Student: I have two sequences to work from. The target is an HPt domain-containing protein from Candidatus Lambdaproteobacteria: MTVNKEEILSGIADAAERMGLETEDLISMIDEVLDDCINKVGRMREAAAAQDSAKLSAIGHDIKGSALNYGIVPPSAIAKDIEVRGIAAANRIDELDHLLKLIRGFGISE
The starting binder, a 69-residue minibinder, is: NLEIALEIIAYYGDPQEALKALIPEYVEAREEAEEAKGKDKKKAKELEAEAKRLFDIIPIVIDIFLSSQ

Modelled complex:
């Protein structure tokens, strides 16, 4: 999956509008939200290695919710798939990690 | 952290006003922590903990706000 910076900024602007906030307010938090999500992917890998489907699914739910709250839409779709399918979707953990790091590289909060 | 989020919402009157206050406070704490890193390790750690607490509270306030829509 690939995305561009403009698509991500549009999702953030939509989230800010829904909350009655300025887009700049959410933008200031985005790099830390992404870093937090990337750290949680590390915990997904641990859950997958332990064959802990329930824990993997719970982390998927957490990343999905965090991403959607800030309008970071594309990673939330992969996180939802992992939430729903648990271990059956463990092969998507690397895809999620790569996408989060791709978006982090846009330097949105910089 | 839910109880803290609810107390903050009550103080500001609604979740939107709480977010407008919390987000700049978080950014300030984060920036102050970064500035302190080169000068005072103990202060930097205290500010990082404050920023982390705010970072964890903000999404709870967001969830409450969006659920009330």
């Amino acid at each position: 999956m690939t995305v561009n910076k403009e698509e991500i900024l549009s999702g953030i602007a939509d989230a800010a509008e829904r909350m009655g906030l300025e887009t700049e307010d959410l933008i200031s938090m985005i790099d830390e939200v992404l870093d937090d999500c990337i750290n949680k992917v590390g915990r997904m890998r641990e859950a997958a290695a332990a064959q802990d489907s329930a824990k993997l699914s719970a982390i998927g739910h957490d990343i999905k919710g965090s991403a959607l709250n800030y309008g970071i839409v594309p990673p939330s779709a992969i996180a939802k798939d992992i939430e729903v399918r648990g271990i059956a979707a463990a092969n998507r953990i690397d895809e999620l990690d790569h996408l989060l790091k791709l978006i982090r590289g846009f330097g949105i909060s910089e | 952290n839910l109880e803290i989020a609810l107390e903050i919402i009550a103080y500001y009157g609604d979740p939107q006003e709480a977010l407008k206050a919390l987000i700049p406070e978080y950014v300030e704490a984060r920036e102050e922590a970064e500035e302190a890193k080169g000068k005072d390790k103990k202060k930097a750690k205290e500010l990082e903990a404050e920023a982390k607490r705010l970072f964890d509270i903000i999404p709870i306030v967001i969830d409450i706000f969006l659920s009330s829509q």
Where do they meet?

Tutor: Binder helices 2 and 3 lie against a mostly helical target surface. Its greasy parts are the target's Met19, Leu21, Met29 and Val33; its acidic parts are Asp25, Glu32 and Asp36; Asn69 and Tyr70 sit at another edge. From the binder, Leu19, Ile23, Tyr26, Phe55, Ile58, Ile62 and Phe65 supply most of the packing, while Gln16, Arg30 and Asp63 add hydrogen bonds. Everything here, shapes and outcomes alike, is computed from predicted structures and scored at the interface, not measured.

Student: Binder Tyr26, on helix 2, packs on the target's Met29. What happens to binding when the binder carries Y26R?

Tutor: Binding probably deteriorates, and by a lot, so the starting design remains the running best. Arg26 still packs on Met29 and gains a salt bridge with the target's Glu32, but binder Arg30 no longer packs on Glu32. The likely reason is that a charged chain replaces an aromatic ring over a greasy methionine.

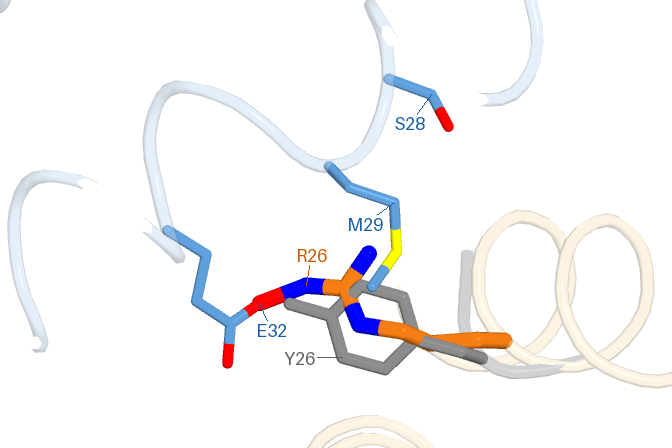
Close-up of Y26R: the old side chain is gray, the new one orange, and the target's Ser28, Met29 and Glu32 blue. Here and below, any dashes link polar atoms that lie close in one sampled model; the text goes by what most predictions agree on, which may be fewer bonds.

Student: On helix 3, Phe55 packs on the target's Met29, Glu32, Val33 and Asp36, and Phe65 packs on Met19. Does the design with F55K and F65A represent an improvement?

Tutor: No, a large regression is predicted, and neither mutation is kept. Lys55 forms salt bridges with the target's Glu32 and Asp36, but its packing is gone, and Ala65 has no steady contact. Lost greasy surface probably outweighs the new charge pairs, though the two mutations can't be separated.

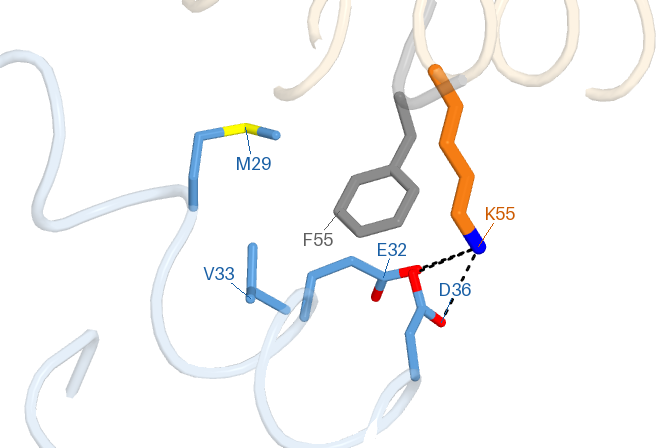
Close-up of F55K beside the target's Met29, Glu32, Val33 and Asp36.

Student: How would F55N together with F65M change the interaction, starting from those same two phenylalanines?

Tutor: It would weaken it greatly, by prediction, so the running best stands. Asn55 keeps only a hydrogen bond to the target's Asp36, while Met65 still packs on Met19. That points towards position 55, where a small polar group replaces a large ring, but the pair was only tested together.

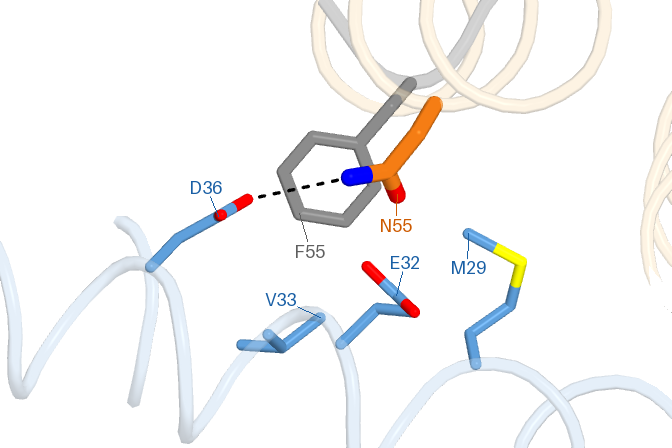
Close-up of F55N beside the target's Met29, Glu32, Val33 and Asp36.

Student: Now position 65 alone, where Phe65 packs on the target's Met19. Weaker or stronger: the binder with F65H?

Tutor: Stronger, by prediction, and this design becomes the running best. His65 still packs on Met19 and also hydrogen-bonds to its backbone. Nearby, Gln16 switches its hydrogen bond from the backbone of Met19 to that of Gly20, and Gln69 gains one to the backbone of Arg18. Histidine probably suits the spot because it is both aromatic and polar.

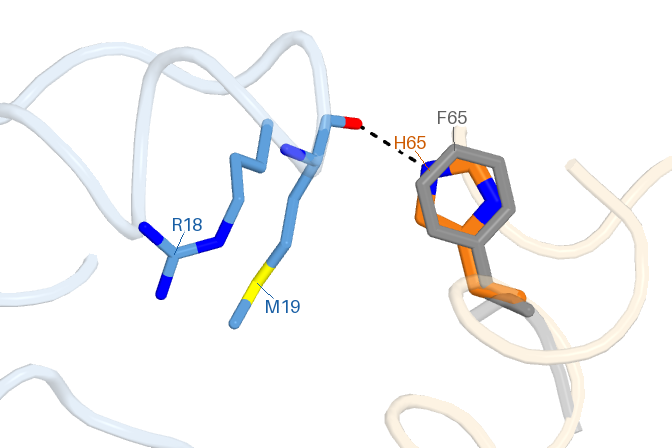
Close-up of F65H beside the target's Arg18 and Met19.

Student: With His65 in place, Tyr26 packs on the target's Met29 and Glu32, and Lys52 touches nothing steadily. What's the predicted binding outcome of Y26R plus K52R?

Tutor: A large reduction, so neither is carried forward. Both arginines find acidic partners: Arg26 pairs with the target's Glu32 and Arg52 with Asp36. Arg26 also hydrogen-bonds to the backbone of Ser28. Those charge pairs apparently don't make up for the missing tyrosine ring, though this design alone can't say which mutation does the harm.

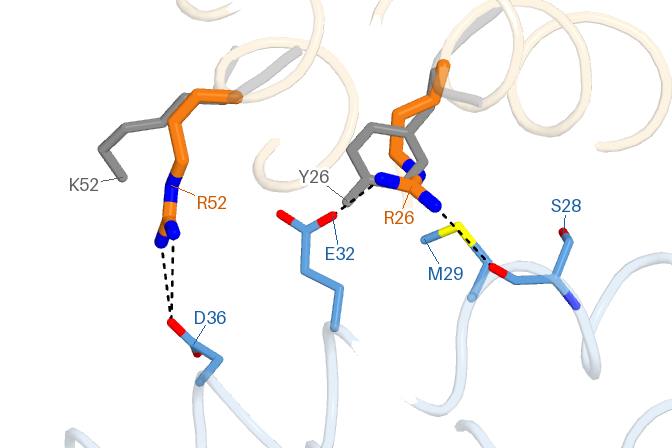
Close-up of Y26R and K52R beside the target's Ser28, Met29, Glu32 and Asp36.

Student: Binder Arg30 now makes only slight contact with the target's Ser28. Is the interaction likely to be reinforced by R30Q?

Tutor: No, it is likely undermined, and Arg30 stays. Gln30 just grazes the target's Glu32. Such slim contacts don't really explain the loss; removing a positive charge near an acidic residue may contribute.

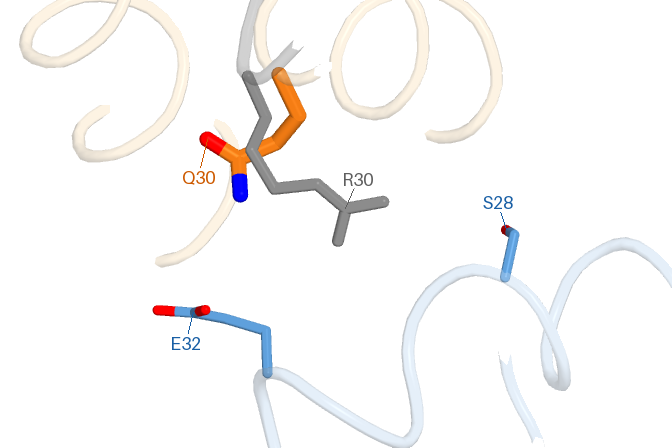
Close-up of R30Q beside the target's Ser28 and Glu32.

Student: Ile58 packs on the target's Met29, and Gln69, in the end loop, hydrogen-bonds to the backbone of Arg18. What happens to binding with I58T and Q69R?

Tutor: Binding probably deteriorates sharply, and the running best is unchanged. Thr58 still packs on Met29, and Arg69 keeps the hydrogen bond while also packing on the target's Arg18. Threonine is smaller and more polar than isoleucine, and Arg69 brings one positive charge up to another. Either could hurt; the pair doesn't tell us which.

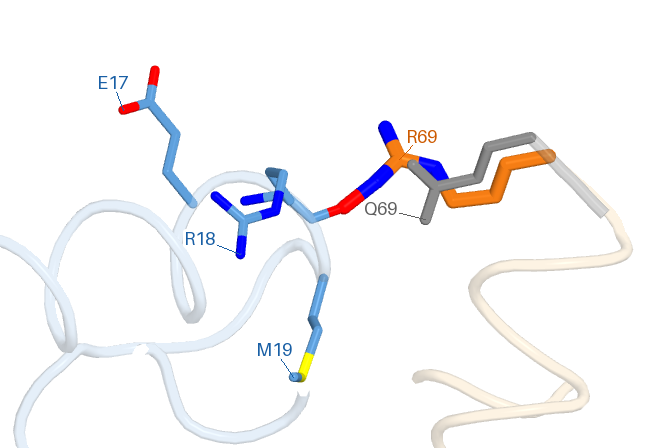
Close-up of Q69R beside the target's Glu17, Arg18 and Met19.

Student: Does Y26R by itself, now tested alongside His65, represent an improvement? Tyr26 still packs on the target's Met29 and Glu32.

Tutor: No, again a large predicted regression, and Tyr26 is retained. Arg26 packs on Met29 and forms a salt bridge with the target's Glu32, as it did in the starting design. With no other mutation involved, the loss belongs to this swap: the charge pair seems a poor substitute for the aromatic ring.

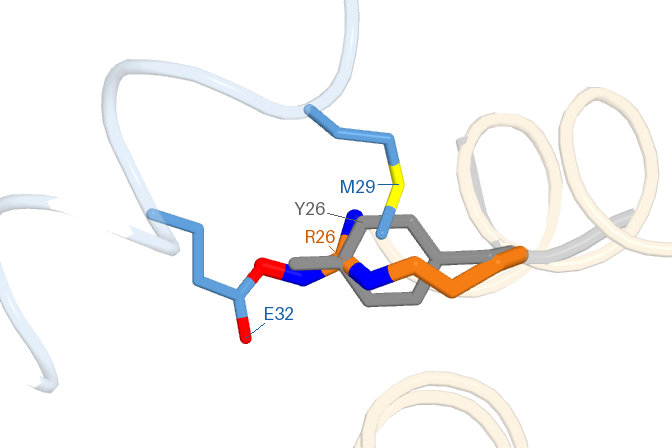
Close-up of Y26R, tested with His65 present, beside the target's Met29 and Glu32.

Student: Leu19, on helix 2, packs on the target's Leu21. How would L19F change the interaction?

Tutor: It would weaken it greatly, by prediction, so Leu19 stays. Phe19 actually reaches more, packing on both Met19 and Leu21. But His65 loses its hydrogen bond to the backbone of Met19, and Gln16 swings back from Gly20 to Met19. The bulkier ring probably disturbs its neighbours.

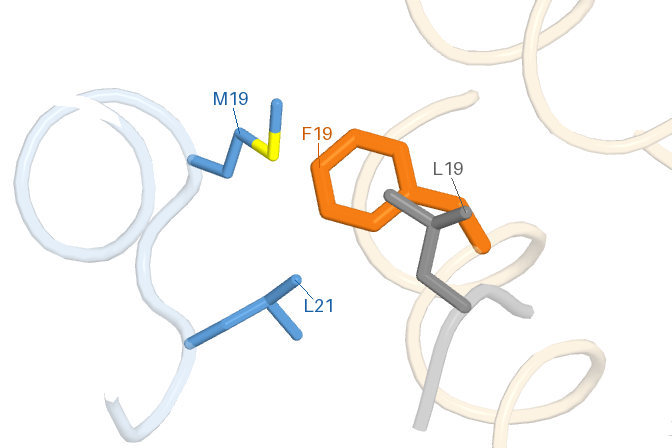
Close-up of L19F beside the target's Met19 and Leu21.

Student: Lys20 packs on the target's Leu21, and Ile62 packs on Met19, Asn69 and Tyr70. Weaker or stronger: the binder with K20L and I62F?

Tutor: Weaker, by prediction, and neither is kept. Leu20 still packs on Leu21, while Phe62 adds contacts with the target's Leu21 and Leu26. Tyr26, however, stops packing on Glu32. Extra greasy contact clearly isn't enough here, and the contacts don't show which mutation costs more.

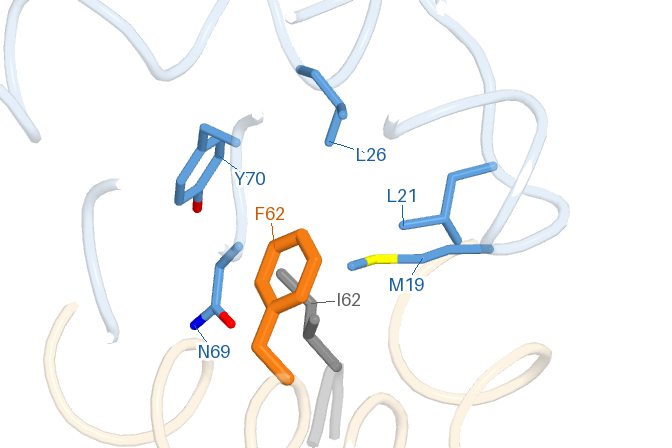
Close-up of I62F beside the target's Met19, Leu21, Leu26, Asn69 and Tyr70.

Student: Lys43 has no steady target contact, and Pro59 only grazes the target's Asn69 and Tyr70. What's the binding outcome of K43R with P59N?

Tutor: An improvement, by prediction; both mutations join His65 in the new running best. Arg43 still touches nothing, but Asn59 packs on Tyr70 and hydrogen-bonds to it. Elsewhere, Tyr26 gains a hydrogen bond to the target's Glu32, Lys52 a salt bridge with Asp36, and Leu66 packing on Asn69. Asn59's polar side chain is the likelier contributor, but the two weren't tested apart.

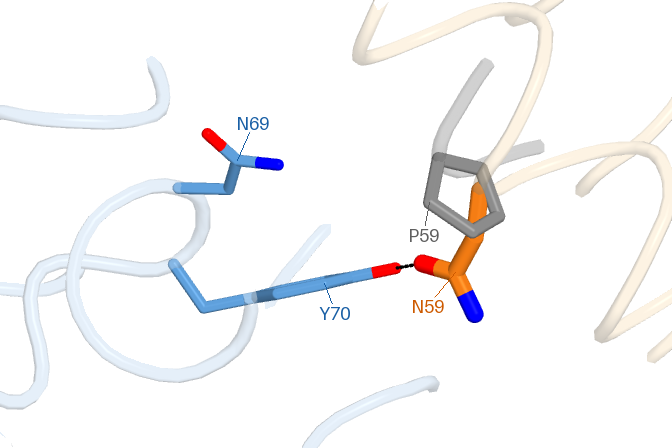
Close-up of P59N beside the target's Asn69 and Tyr70.

Student: Since Lys52 now has that salt bridge with the target's Asp36, is the interaction likely to be reinforced by K52R?

Tutor: No, it is likely left as is, so Lys52 stays. Arg52 gives up the salt bridge and sits loosely near the target's Glu32. The positive charge is preserved, which may be why little changes.

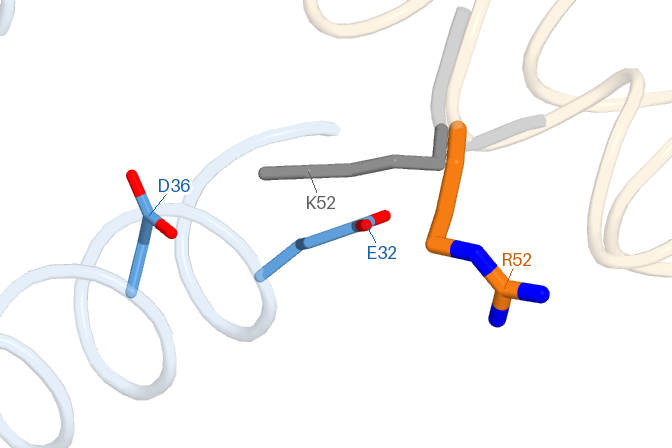
Close-up of K52R beside the target's Glu32 and Asp36.

Student: The binder has its own Glu32, on helix 2, with no steady target contact. What happens to binding with E32R there?

Tutor: Binding probably stays level, and the running best is unchanged. Arg32 doesn't reach the target either. Binder Ile23 loses its packing on the target's Met29, yet the prediction barely moves. A residue that makes no contact can plausibly change without much effect.

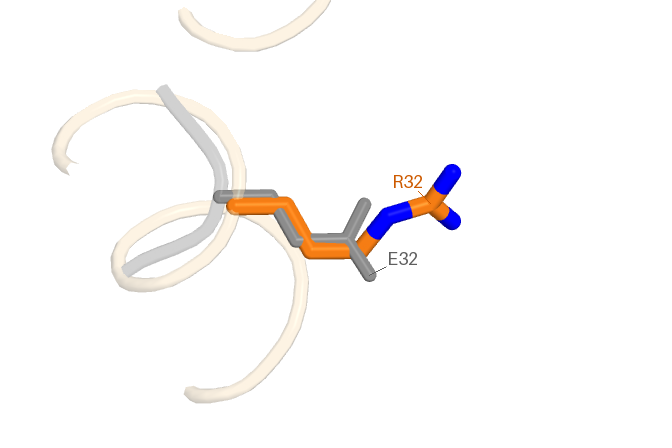
Close-up of E32R on the binder, with no target residue close enough to be drawn.

Student: Asp63 hydrogen-bonds to the target's Asn69. Does D63Q represent an improvement?

Tutor: No; predicted binding is neither better nor worse, and Asp63 remains. Gln63 makes the same hydrogen bond to Asn69. Both side chains are polar, so the spot seems to need the hydrogen bond more than the negative charge.

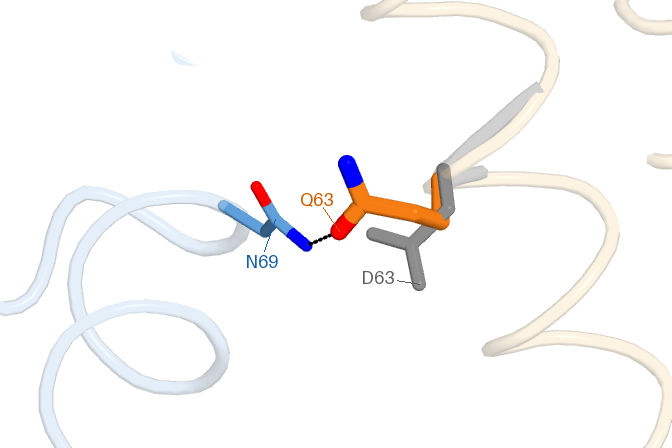
Close-up of D63Q beside the target's Asn69.

Student: Leu66 packs on the target's Met19 and Asn69. How would L66D change the interaction?

Tutor: It would weaken it, by prediction, so Leu66 stays. Asp66 forms a salt bridge with the target's Arg18 but loses both packing contacts. A short charged group is probably a poor trade for a greasy one beside methionine.

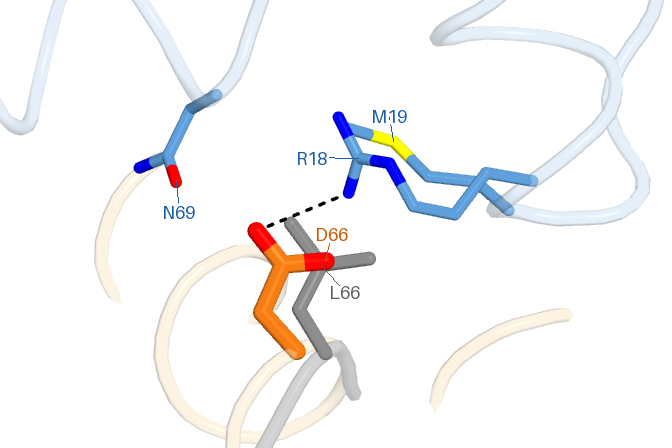
Close-up of L66D beside the target's Arg18, Met19 and Asn69.

Student: Asn59 hydrogen-bonds to and packs on the target's Tyr70, while His65 does the same with Met19, bonding to its backbone. Weaker or stronger: the binder with N59M and H65I?

Tutor: Much weaker, by prediction, and both residues stay as they were. Met59 still packs on Tyr70, but its hydrogen bond is gone; Ile65 hardly meets Met19. Asp63 also loses its hydrogen bond to the target's Asn69. Swapping two polar side chains for greasy ones probably costs those bonds, with the blame shared uncertainly.

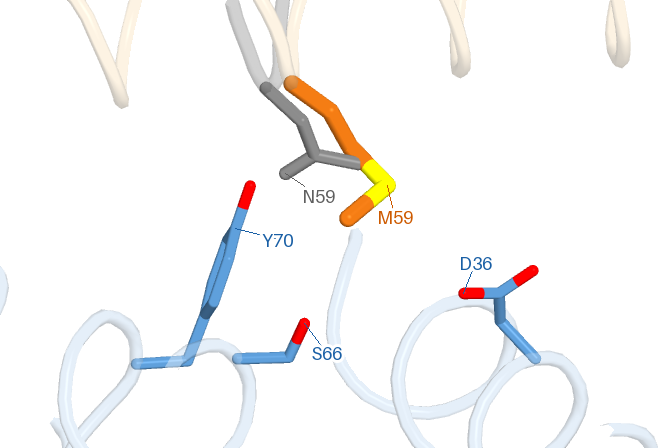
Close-up of N59M beside the target's Asp36, Ser66 and Tyr70.

Student: Tyr26 packs on the target's Met29 and Glu32 and hydrogen-bonds to Glu32. What's the binding outcome of Y26F?

Tutor: No meaningful shift is predicted, so Tyr26 stays. Phe26 keeps the packing and loses the hydrogen bond, and Lys52 drops its salt bridge with Asp36. The aromatic ring seems to matter more than the hydroxyl.

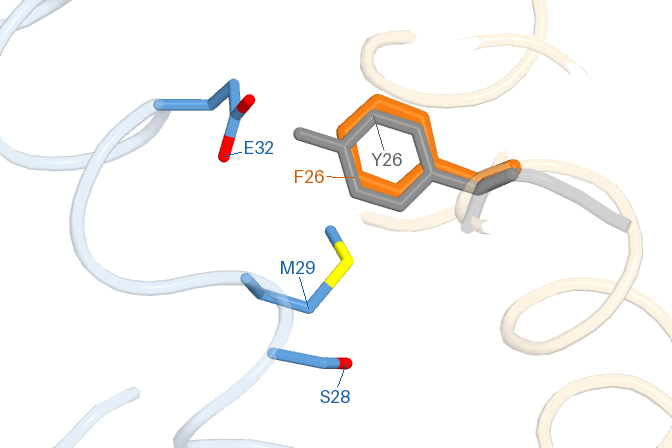
Close-up of Y26F beside the target's Ser28, Met29 and Glu32.

Student: Phe55 still packs on the target's Met29, Glu32, Val33 and Asp36. Is the interaction likely to be reinforced by F55L?

Tutor: No, it is likely left as is, and Phe55 stays. Leu55 packs on Met29, Glu32 and Val33, losing only Asp36. Another greasy side chain probably covers the same patch well enough.

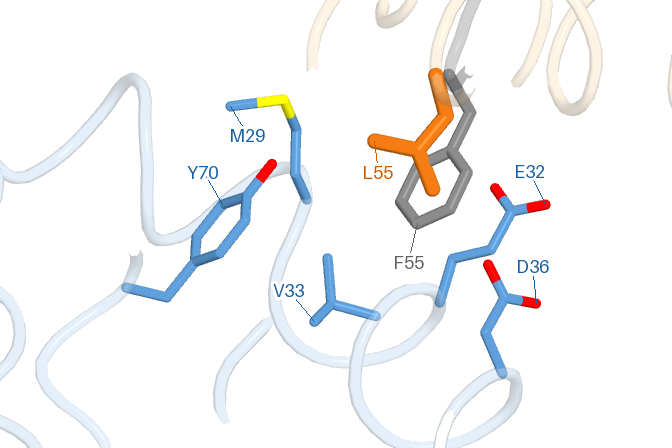
Close-up of F55L beside the target's Met29, Glu32, Val33, Asp36 and Tyr70.

Student: Which design finishes best?

Tutor: The one carrying F65H, K43R and P59N, predicted to bind far better than the start. Its sequence is: NLEIALEIIAYYGDPQEALKALIPEYVEAREEAEEAKGKDKKRAKELEAEAKRLFDIINIVIDIHLSSQ

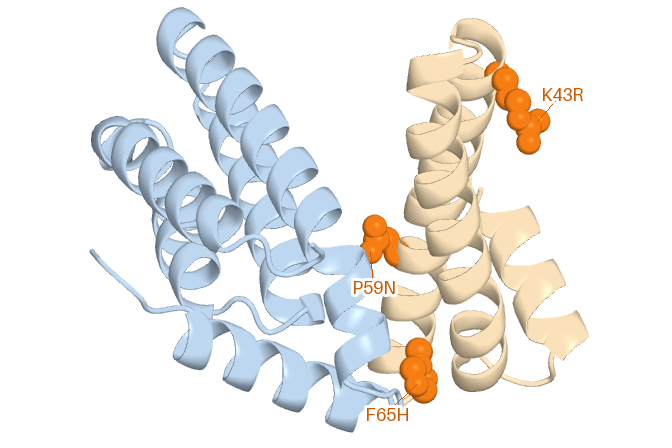
The whole final complex, with the target pale blue, the binder pale orange, and the side chains that differ from the start as orange spheres.

Student: So what does this target want from a binder?

Tutor: The predictions favor greasy side chains over the target's Met19, Leu21 and Met29. At 26, keep an aromatic ring: Phe matches Tyr, while Arg loses badly every time. At 55, Phe and Leu do equally well; Lys and Asn appear only in losing pairs. Leu is favored over Phe at 19 and over Asp at 66. Ile58 and Ile62 are best left alone, though their replacements were only tested in pairs.

Student: And the polar positions?

Tutor: His65 is the clearest gain, packing on Met19 and bonding to its backbone. Asn59 looks useful against Tyr70, but it arrived with K43R. At 63, Asp or Gln can bond to Asn69. At 52, Lys and Arg are equivalent, and at 30, Arg is favored over Gln. Avoid trading packing for a salt bridge, and don't assume more contacts mean a better design: L19F gained packing and still lost. Whether any of these designs really binds is unknown.